Researcher: Which surface does this nanobody cover? Its target is a putative Se/S carrier protein-like domain-containing protein from Bacillota.

Target: MHIHMSIILVLSSVTYALKSQELLKKNNIYASLTRSPAVKAVKGCGYGLLIPASQEMRAIQILQNAGVNIIGIIS

Starting binder: QGQLVESGGGLVQPGGSLRLSCADAGSIDSKYSMAWYRQAPGKERELVARITSDDITFYADFVKGRFTISRDNAKSTLYLQMNSLKPEDTAMYYCARLDFSSEGLNIYWGQGTRVTVSA

The predicted pose of the binder on its target:
Amino acid sequence: MHIHMSIILVLSSVTYALKSQELLKKNNIYASLTRSPAVKAVKGCGYGLLIPASQEMRAIQILQNAGVNIIGIIS
Amino acid sequence: QGQLVESGGGLVQPGGSLRLSCADAGSIDSKYSMAWYRQAPGKERELVARITSDDITFYADFVKGRFTISRDNAKSTLYLQMNSLKPEDTAMYYCARLDFSSEGLNIYWGQGTRVTVSA
């Protein structure tokens, strides 16, 4: 079943994923960590942040402004 | 590489249809994720639809089945078919190419095409 209201931002490591989760929380964007097969297909050691789809552009801007590289987006 | 050029916007009545096109004279193909975004005056730019390099599509919740994203690789063209248009769909619509590299995501924007939905 597809979750119509969410997307996954793929990051290069758990360290970046945890940093990003906290940064997004400070900006009222609540992300869940995930390591689904789709995330591993992008990068084997990568981690995903599951976020509301409506927050996509805000989240991308916040992370990029903080120097966090987004290496994939899974919908 | 090429520039993204949107077309197909215009004035249409509520309930009407428009097809937006986005051409890139040499760069749009199946190896890029492409998307449509929109921006109404005074609002933030928001995702409308995305199509991945594997032709997986994603739509924002407000689309509710009214819009369809597609691409024609032979013509290097991305499309957005918009049906059942509502006044709240009035915005500048932007084509975007999403380029993922080891240095992260780069988004390449077109100049936009205006869609106005009013009686």

Modeller: It covers a target helix bearing E56, M57, I60 and Q64, plus strand and loop residues around I7 and from I70 to S75. Numbering is sequential along each chain. All structures and outcomes here are computed rather than measured.

Researcher: A colleague thinks E103G weakens binding. Does it?

Modeller: No, predicted binding is far stronger, and the mutation is kept. In CDR3, E103 only grazes target N69. Glycine grazes N69 and I71, and binder L105 gains packing against target I70. Removing the side chain may let the loop settle closer.

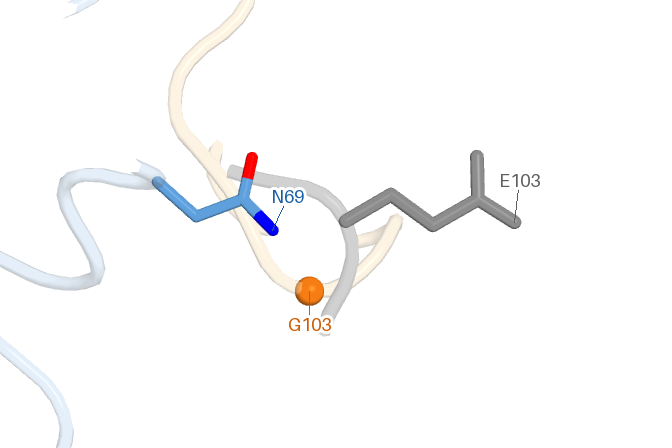
E103G near target N69, with old side chains gray, new ones orange and target residues blue. The close-ups each come from a single predicted structure, whose polar contacts are dashed; the text follows the consensus of the predictions, so the two can differ.

Researcher: Could T57Y with L105N give a tighter hold?

Modeller: No, the predicted hold is far looser, with no reliable pose. Binder T57 only brushes target H2 and H4, whereas L105 packs against I60 and I70 and makes backbone hydrogen bonds to Q64 and I70. Polar asparagine may suit that hydrophobic patch poorly, but neither mutation is isolated.

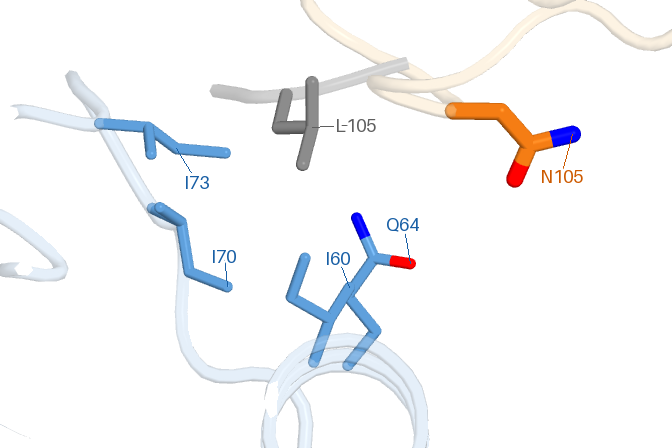
L105N laid onto the earlier pose, with target I60, Q64, I70 and I73.

Researcher: Does R50V tighten or loosen the modelled complex?

Modeller: It loosens it greatly, leaving no dependable placement. In CDR2, R50 forms a salt bridge with target E56 and a hydrogen bond to S75. Valine's short, nonpolar side chain can make neither.

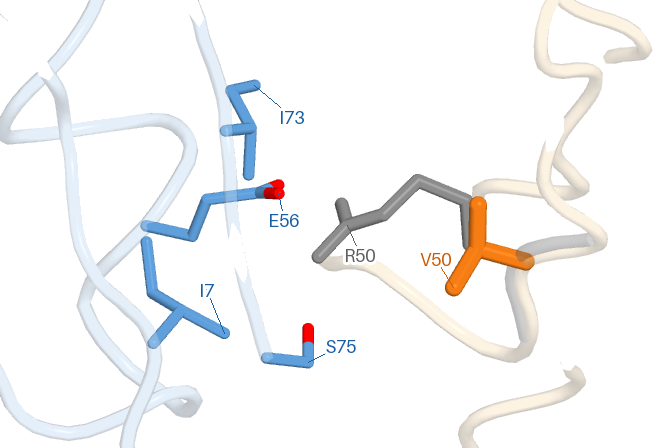
R50V laid onto the earlier pose, with target E56 and S75.

Researcher: Is my colleague right that F100L with G104H binds more poorly?

Modeller: Yes, predicted binding is weaker. Binder F100 lies across target I70, I71, G72 and I73, while leucine reaches only I71 and G72. Binder G104 skims target N69 and I70, and histidine packs against N69. Either the lost ring or the added bulk could be responsible.

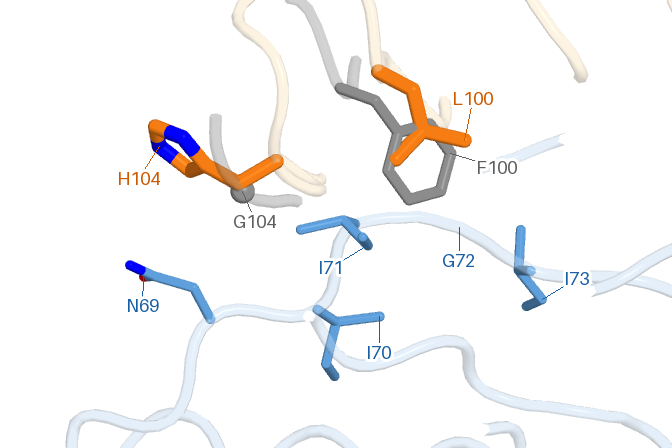
F100L and G104H with target N69 through I73.

Researcher: Could G104D strengthen the grip?

Modeller: No, the predicted grip is far weaker, and the pose is uncertain. Where glycine sits lightly beside target N69 and I70, aspartate adds bulk and charge, which may disturb CDR3 right next to L105.

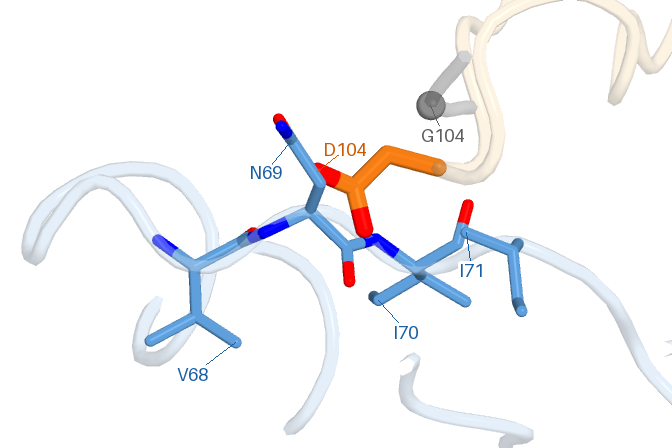
G104D laid onto the earlier pose, with target V68 through I71.

Researcher: Is the modelled complex tighter or looser with R50Y?

Modeller: Much looser, with no trustworthy pose. Tyrosine is large and can hydrogen bond, but it lacks the positive charge that pairs with target E56, so size alone seems insufficient.

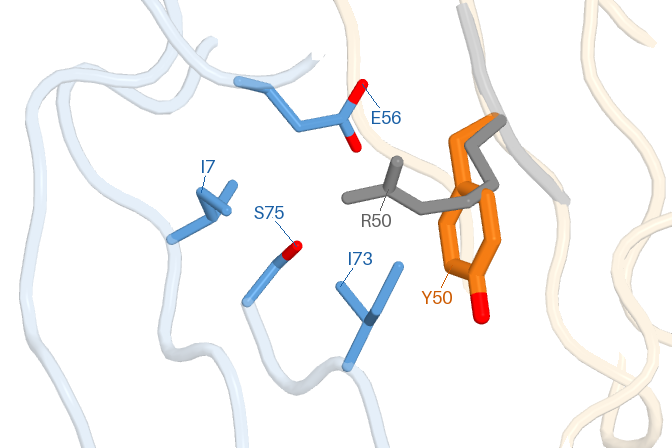
R50Y laid onto the earlier pose, with target E56 and S75.

Researcher: My colleague expects poorer binding from T57L. Do you agree?

Modeller: No, predicted binding is comparable, and T57 stays. In CDR2, threonine brushes target H2 and H4, and leucine only H2, so there is apparently little to gain or lose.

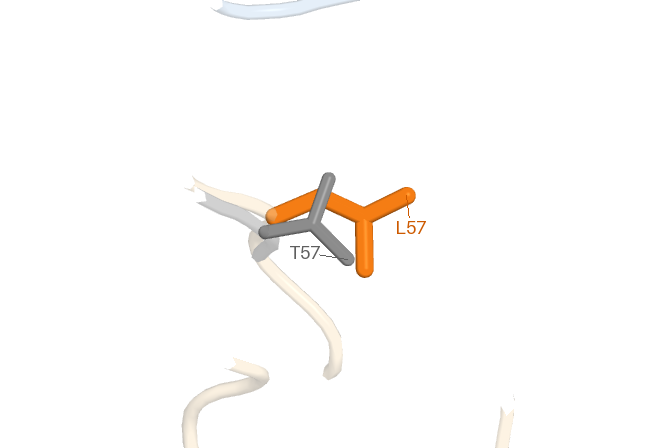
T57L, with no target residue close enough to draw.

Researcher: Could G104L give a firmer hold?

Modeller: No, the predicted hold is looser. Leucine packs against target N69, which glycine only skims, but binder F100 loses its packing on target I70. The new contact seems to cost a more useful one.

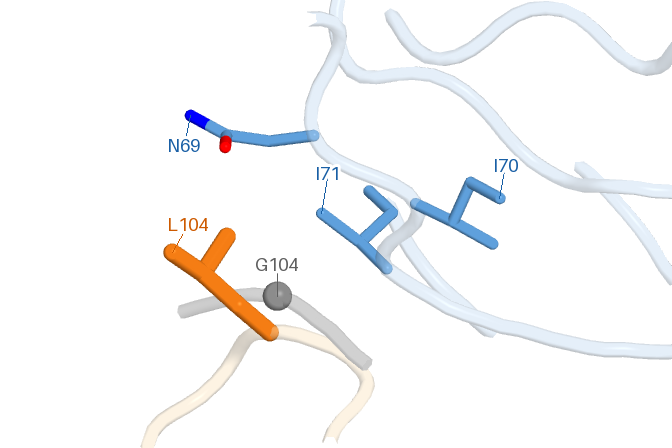
G104L with target N69, I70 and I71.

Researcher: What does I107E do to the modelled complex?

Modeller: It loosens it sharply, and no clear pose emerges. In the best design so far, CDR3's I107 rests against target M57. A charged glutamate is probably a poor partner for that hydrophobic side chain.

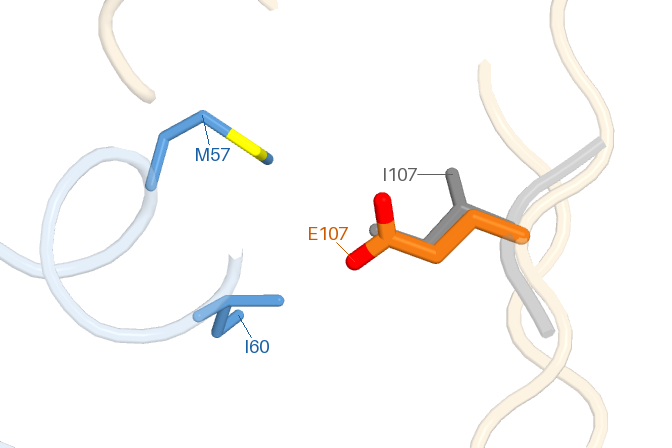
I107E laid onto the earlier pose, with target M57 and I60.

Researcher: Does I56S with N106T weaken binding, as my colleague suspects?

Modeller: No, predicted binding is stronger, and both are carried forward. Neither position, 56 in CDR2 or 106 in CDR3, touches the target steadily before or after. Binder Y59 even loses backbone hydrogen bonds with target H2 and H4. The contacts don't explain the gain, and neither mutation can be credited alone.

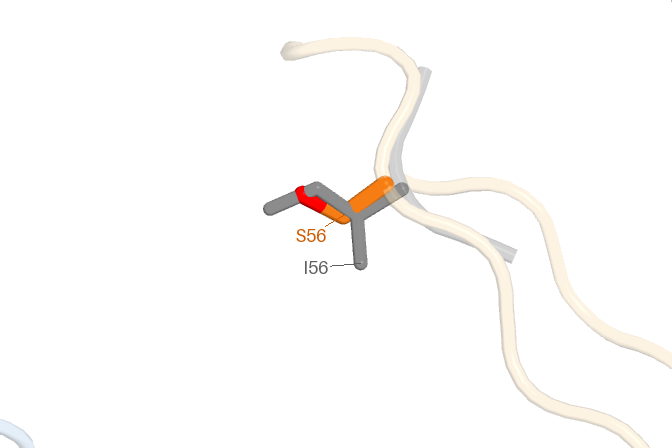
I56S, with no target residue close enough to draw.

Researcher: Could L105Y tighten the hold?

Modeller: No, the predicted hold is far looser, without a reliable pose. Leucine fits against target I60 and I70. Tyrosine's larger ring may crowd that spot and disrupt the backbone hydrogen bonds to Q64 and I70.

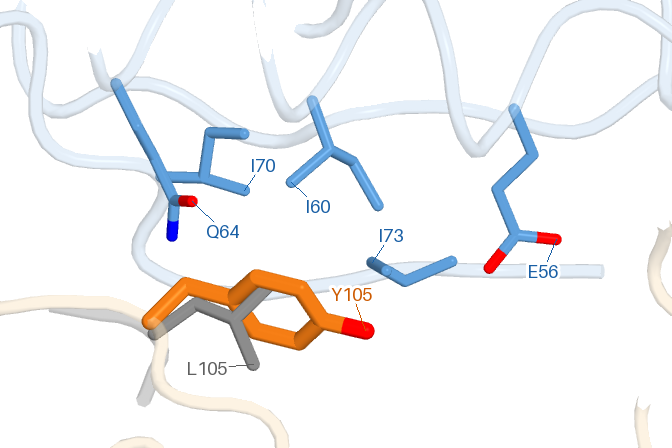
L105Y with target I60, Q64, I70 and I73.

Researcher: Do F58S and L105F together tighten or loosen the modelled complex?

Modeller: They loosen it greatly, leaving its arrangement uncertain. In CDR2, F58 packs against target H4, I7, A53 and S75, a surface too broad for serine. Phenylalanine at 105 may also be too bulky for target I60 and I70. Their effects can't be separated.

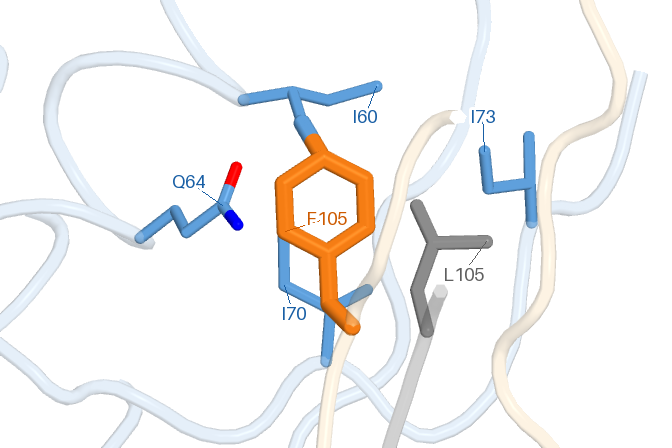
L105F with target I60, Q64, I70 and I73.

Researcher: My colleague thinks the F58Y variant binds more poorly. Is that so?

Modeller: Yes, predicted binding is weaker. Tyrosine keeps the packing on target S75 but loses H4, I7 and A53. Its hydroxyl may be hard to accommodate in this partly hydrophobic site, shifting the ring.

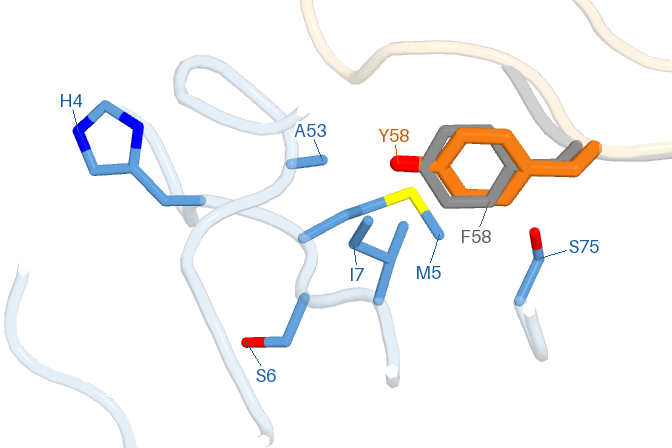
F58Y with target H4, I7, A53 and S75.

Researcher: Could R50M improve the grip?

Modeller: No, the predicted grip is far weaker, with no convincing pose. Methionine is long and flexible like arginine, but uncharged, which suggests that the polar bonds to target E56 and S75 are what matter.

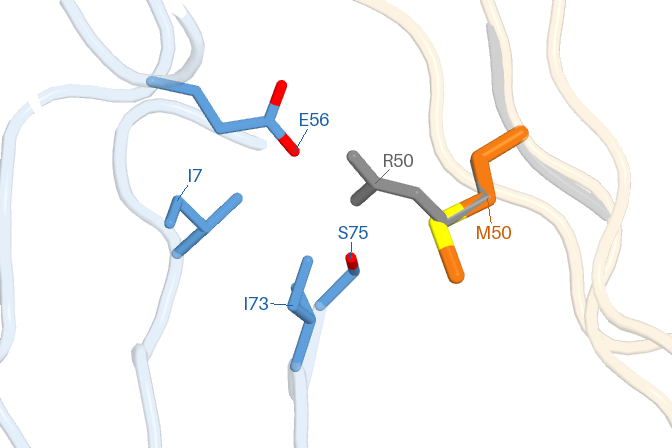
R50M laid onto the earlier pose, with target E56 and S75.

Researcher: Does S33P tighten or loosen the modelled complex?

Modeller: It tightens it, and this variant becomes the best design so far. Neither residue at this CDR1 position contacts the target steadily, so contacts offer no explanation. Proline might stiffen the backbone in a helpful shape.

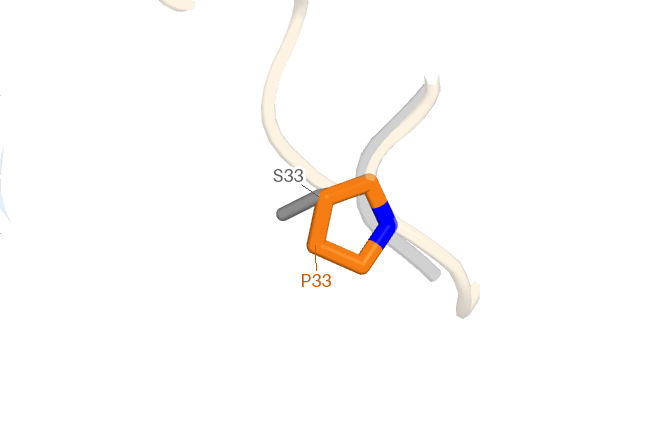
S33P, with no target residue close enough to draw.

Researcher: Would R50T weaken binding, as my colleague believes?

Modeller: Yes, predicted binding is far weaker, and the binder has no secure placement. Threonine is polar, but it cannot form arginine's salt bridge with target E56 and is probably too short to reach S75.

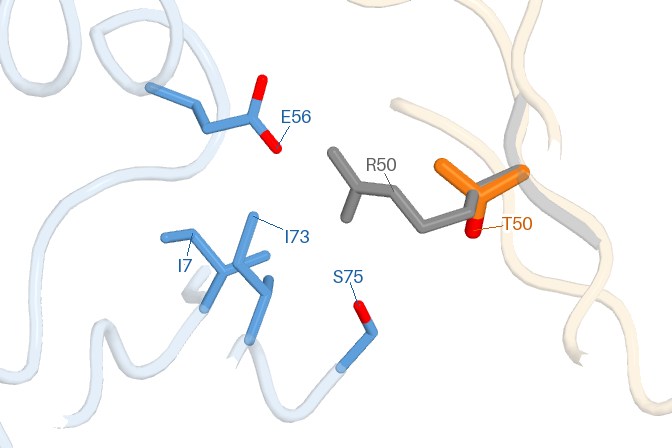
R50T laid onto the earlier pose, with target E56 and S75.

Researcher: Could F58Q with L105A give a tighter hold?

Modeller: No, the predicted hold is far looser, with no dependable pose. Glutamine replaces the ring lying against target H4, I7, A53 and S75, while alanine trims the side chain meeting I60 and I70. Lost packing at either site could explain it.

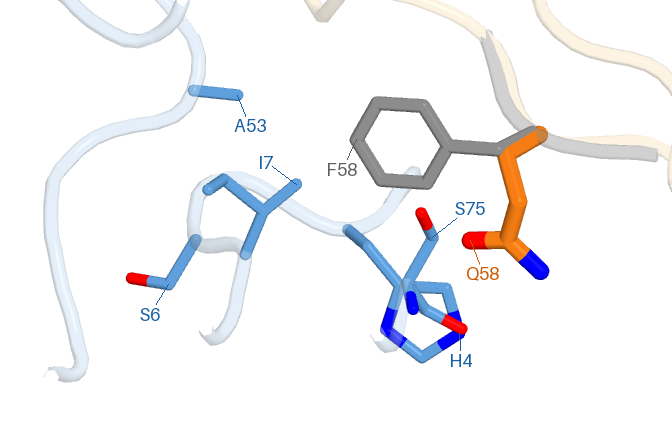
F58Q laid onto the earlier pose, with target H4, I7, A53 and S75.

Researcher: Is the modelled complex tighter or looser with D55G?

Modeller: Neither, it is about the same, so D55 stays. This CDR2 position makes no lasting target contact as aspartate or glycine.

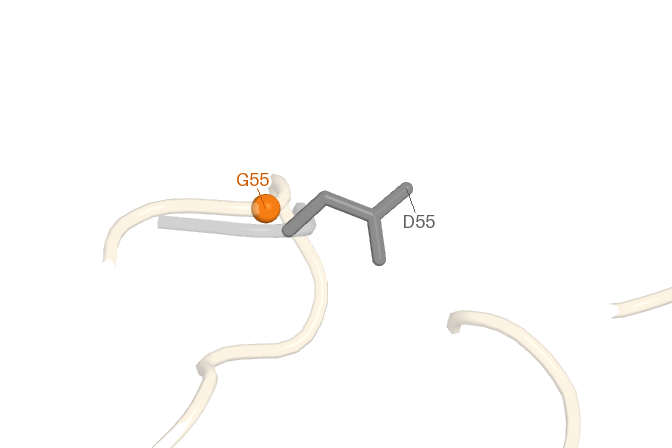
D55G, with no target residue close enough to draw.

Researcher: My colleague expects D29S to weaken binding. What is your view?

Modeller: Predicted binding is comparable, and D29 stays. Neither residue at this CDR1 position touches the target steadily. Binder D61 gains a hydrogen bond to the backbone of target M5, without evident benefit.

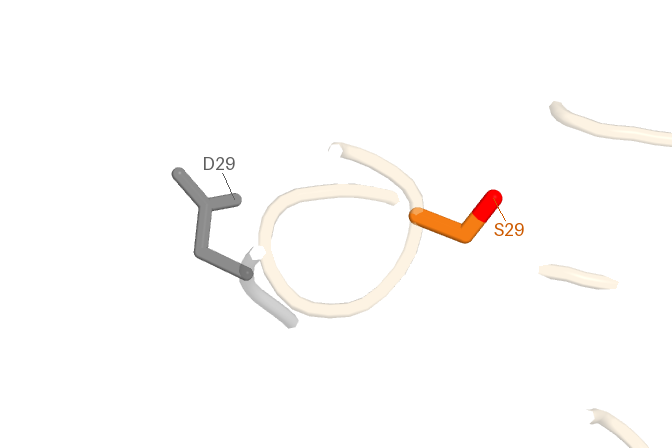
D29S, with the old binder laid onto the new pose and no target residue close enough to draw.

Researcher: Which design ranks highest overall?

Modeller: The one carrying S33P, I56S, E103G and N106T. It is predicted to bind far better than the start, and its interface is modelled with confidence.

Its sequence: QGQLVESGGGLVQPGGSLRLSCADAGSIDSKYPMAWYRQAPGKERELVARITSDDSTFYADFVKGRFTISRDNAKSTLYLQMNSLKPEDTAMYYCARLDFSSGGLTIYWGQGTRVTVSA

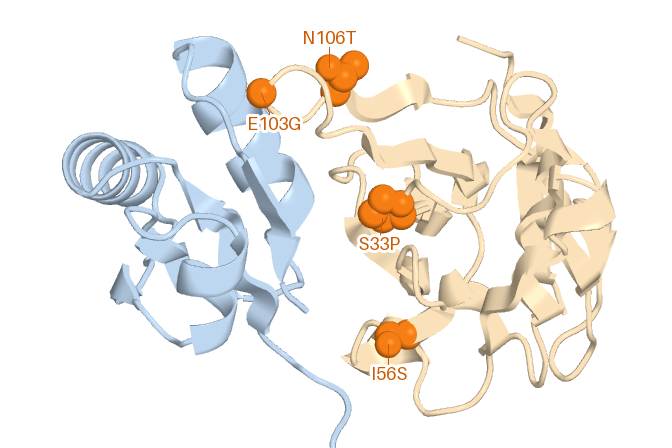
The whole final complex, target pale blue and binder pale orange, with side chains that differ from the start as orange spheres.

Researcher: What does this target want from a binder?

Modeller: The predictions favor a salt bridge flanked by closely fitted hydrophobic contacts. Binder position 50 calls for arginine, reaching target E56 and S75. Phenylalanine suits 58, against target I7 and A53, and probably 100, across target I70 to I73. Leucine suits 105, against target I60 and I70. Binder I107 joins framework Y37 and W109 around target M57.

They also favor glycine at binder 103 and 104, perhaps to let CDR3 sit close. Away from the contacts, they prefer P33 and the S56 and T106 pair, while the single mutations at 29, 55 and 57 change little. They argue against an uncharged residue at 50, an added hydroxyl at 58, bulk at 104, tyrosine at 105, and negative charge at 104 or 107.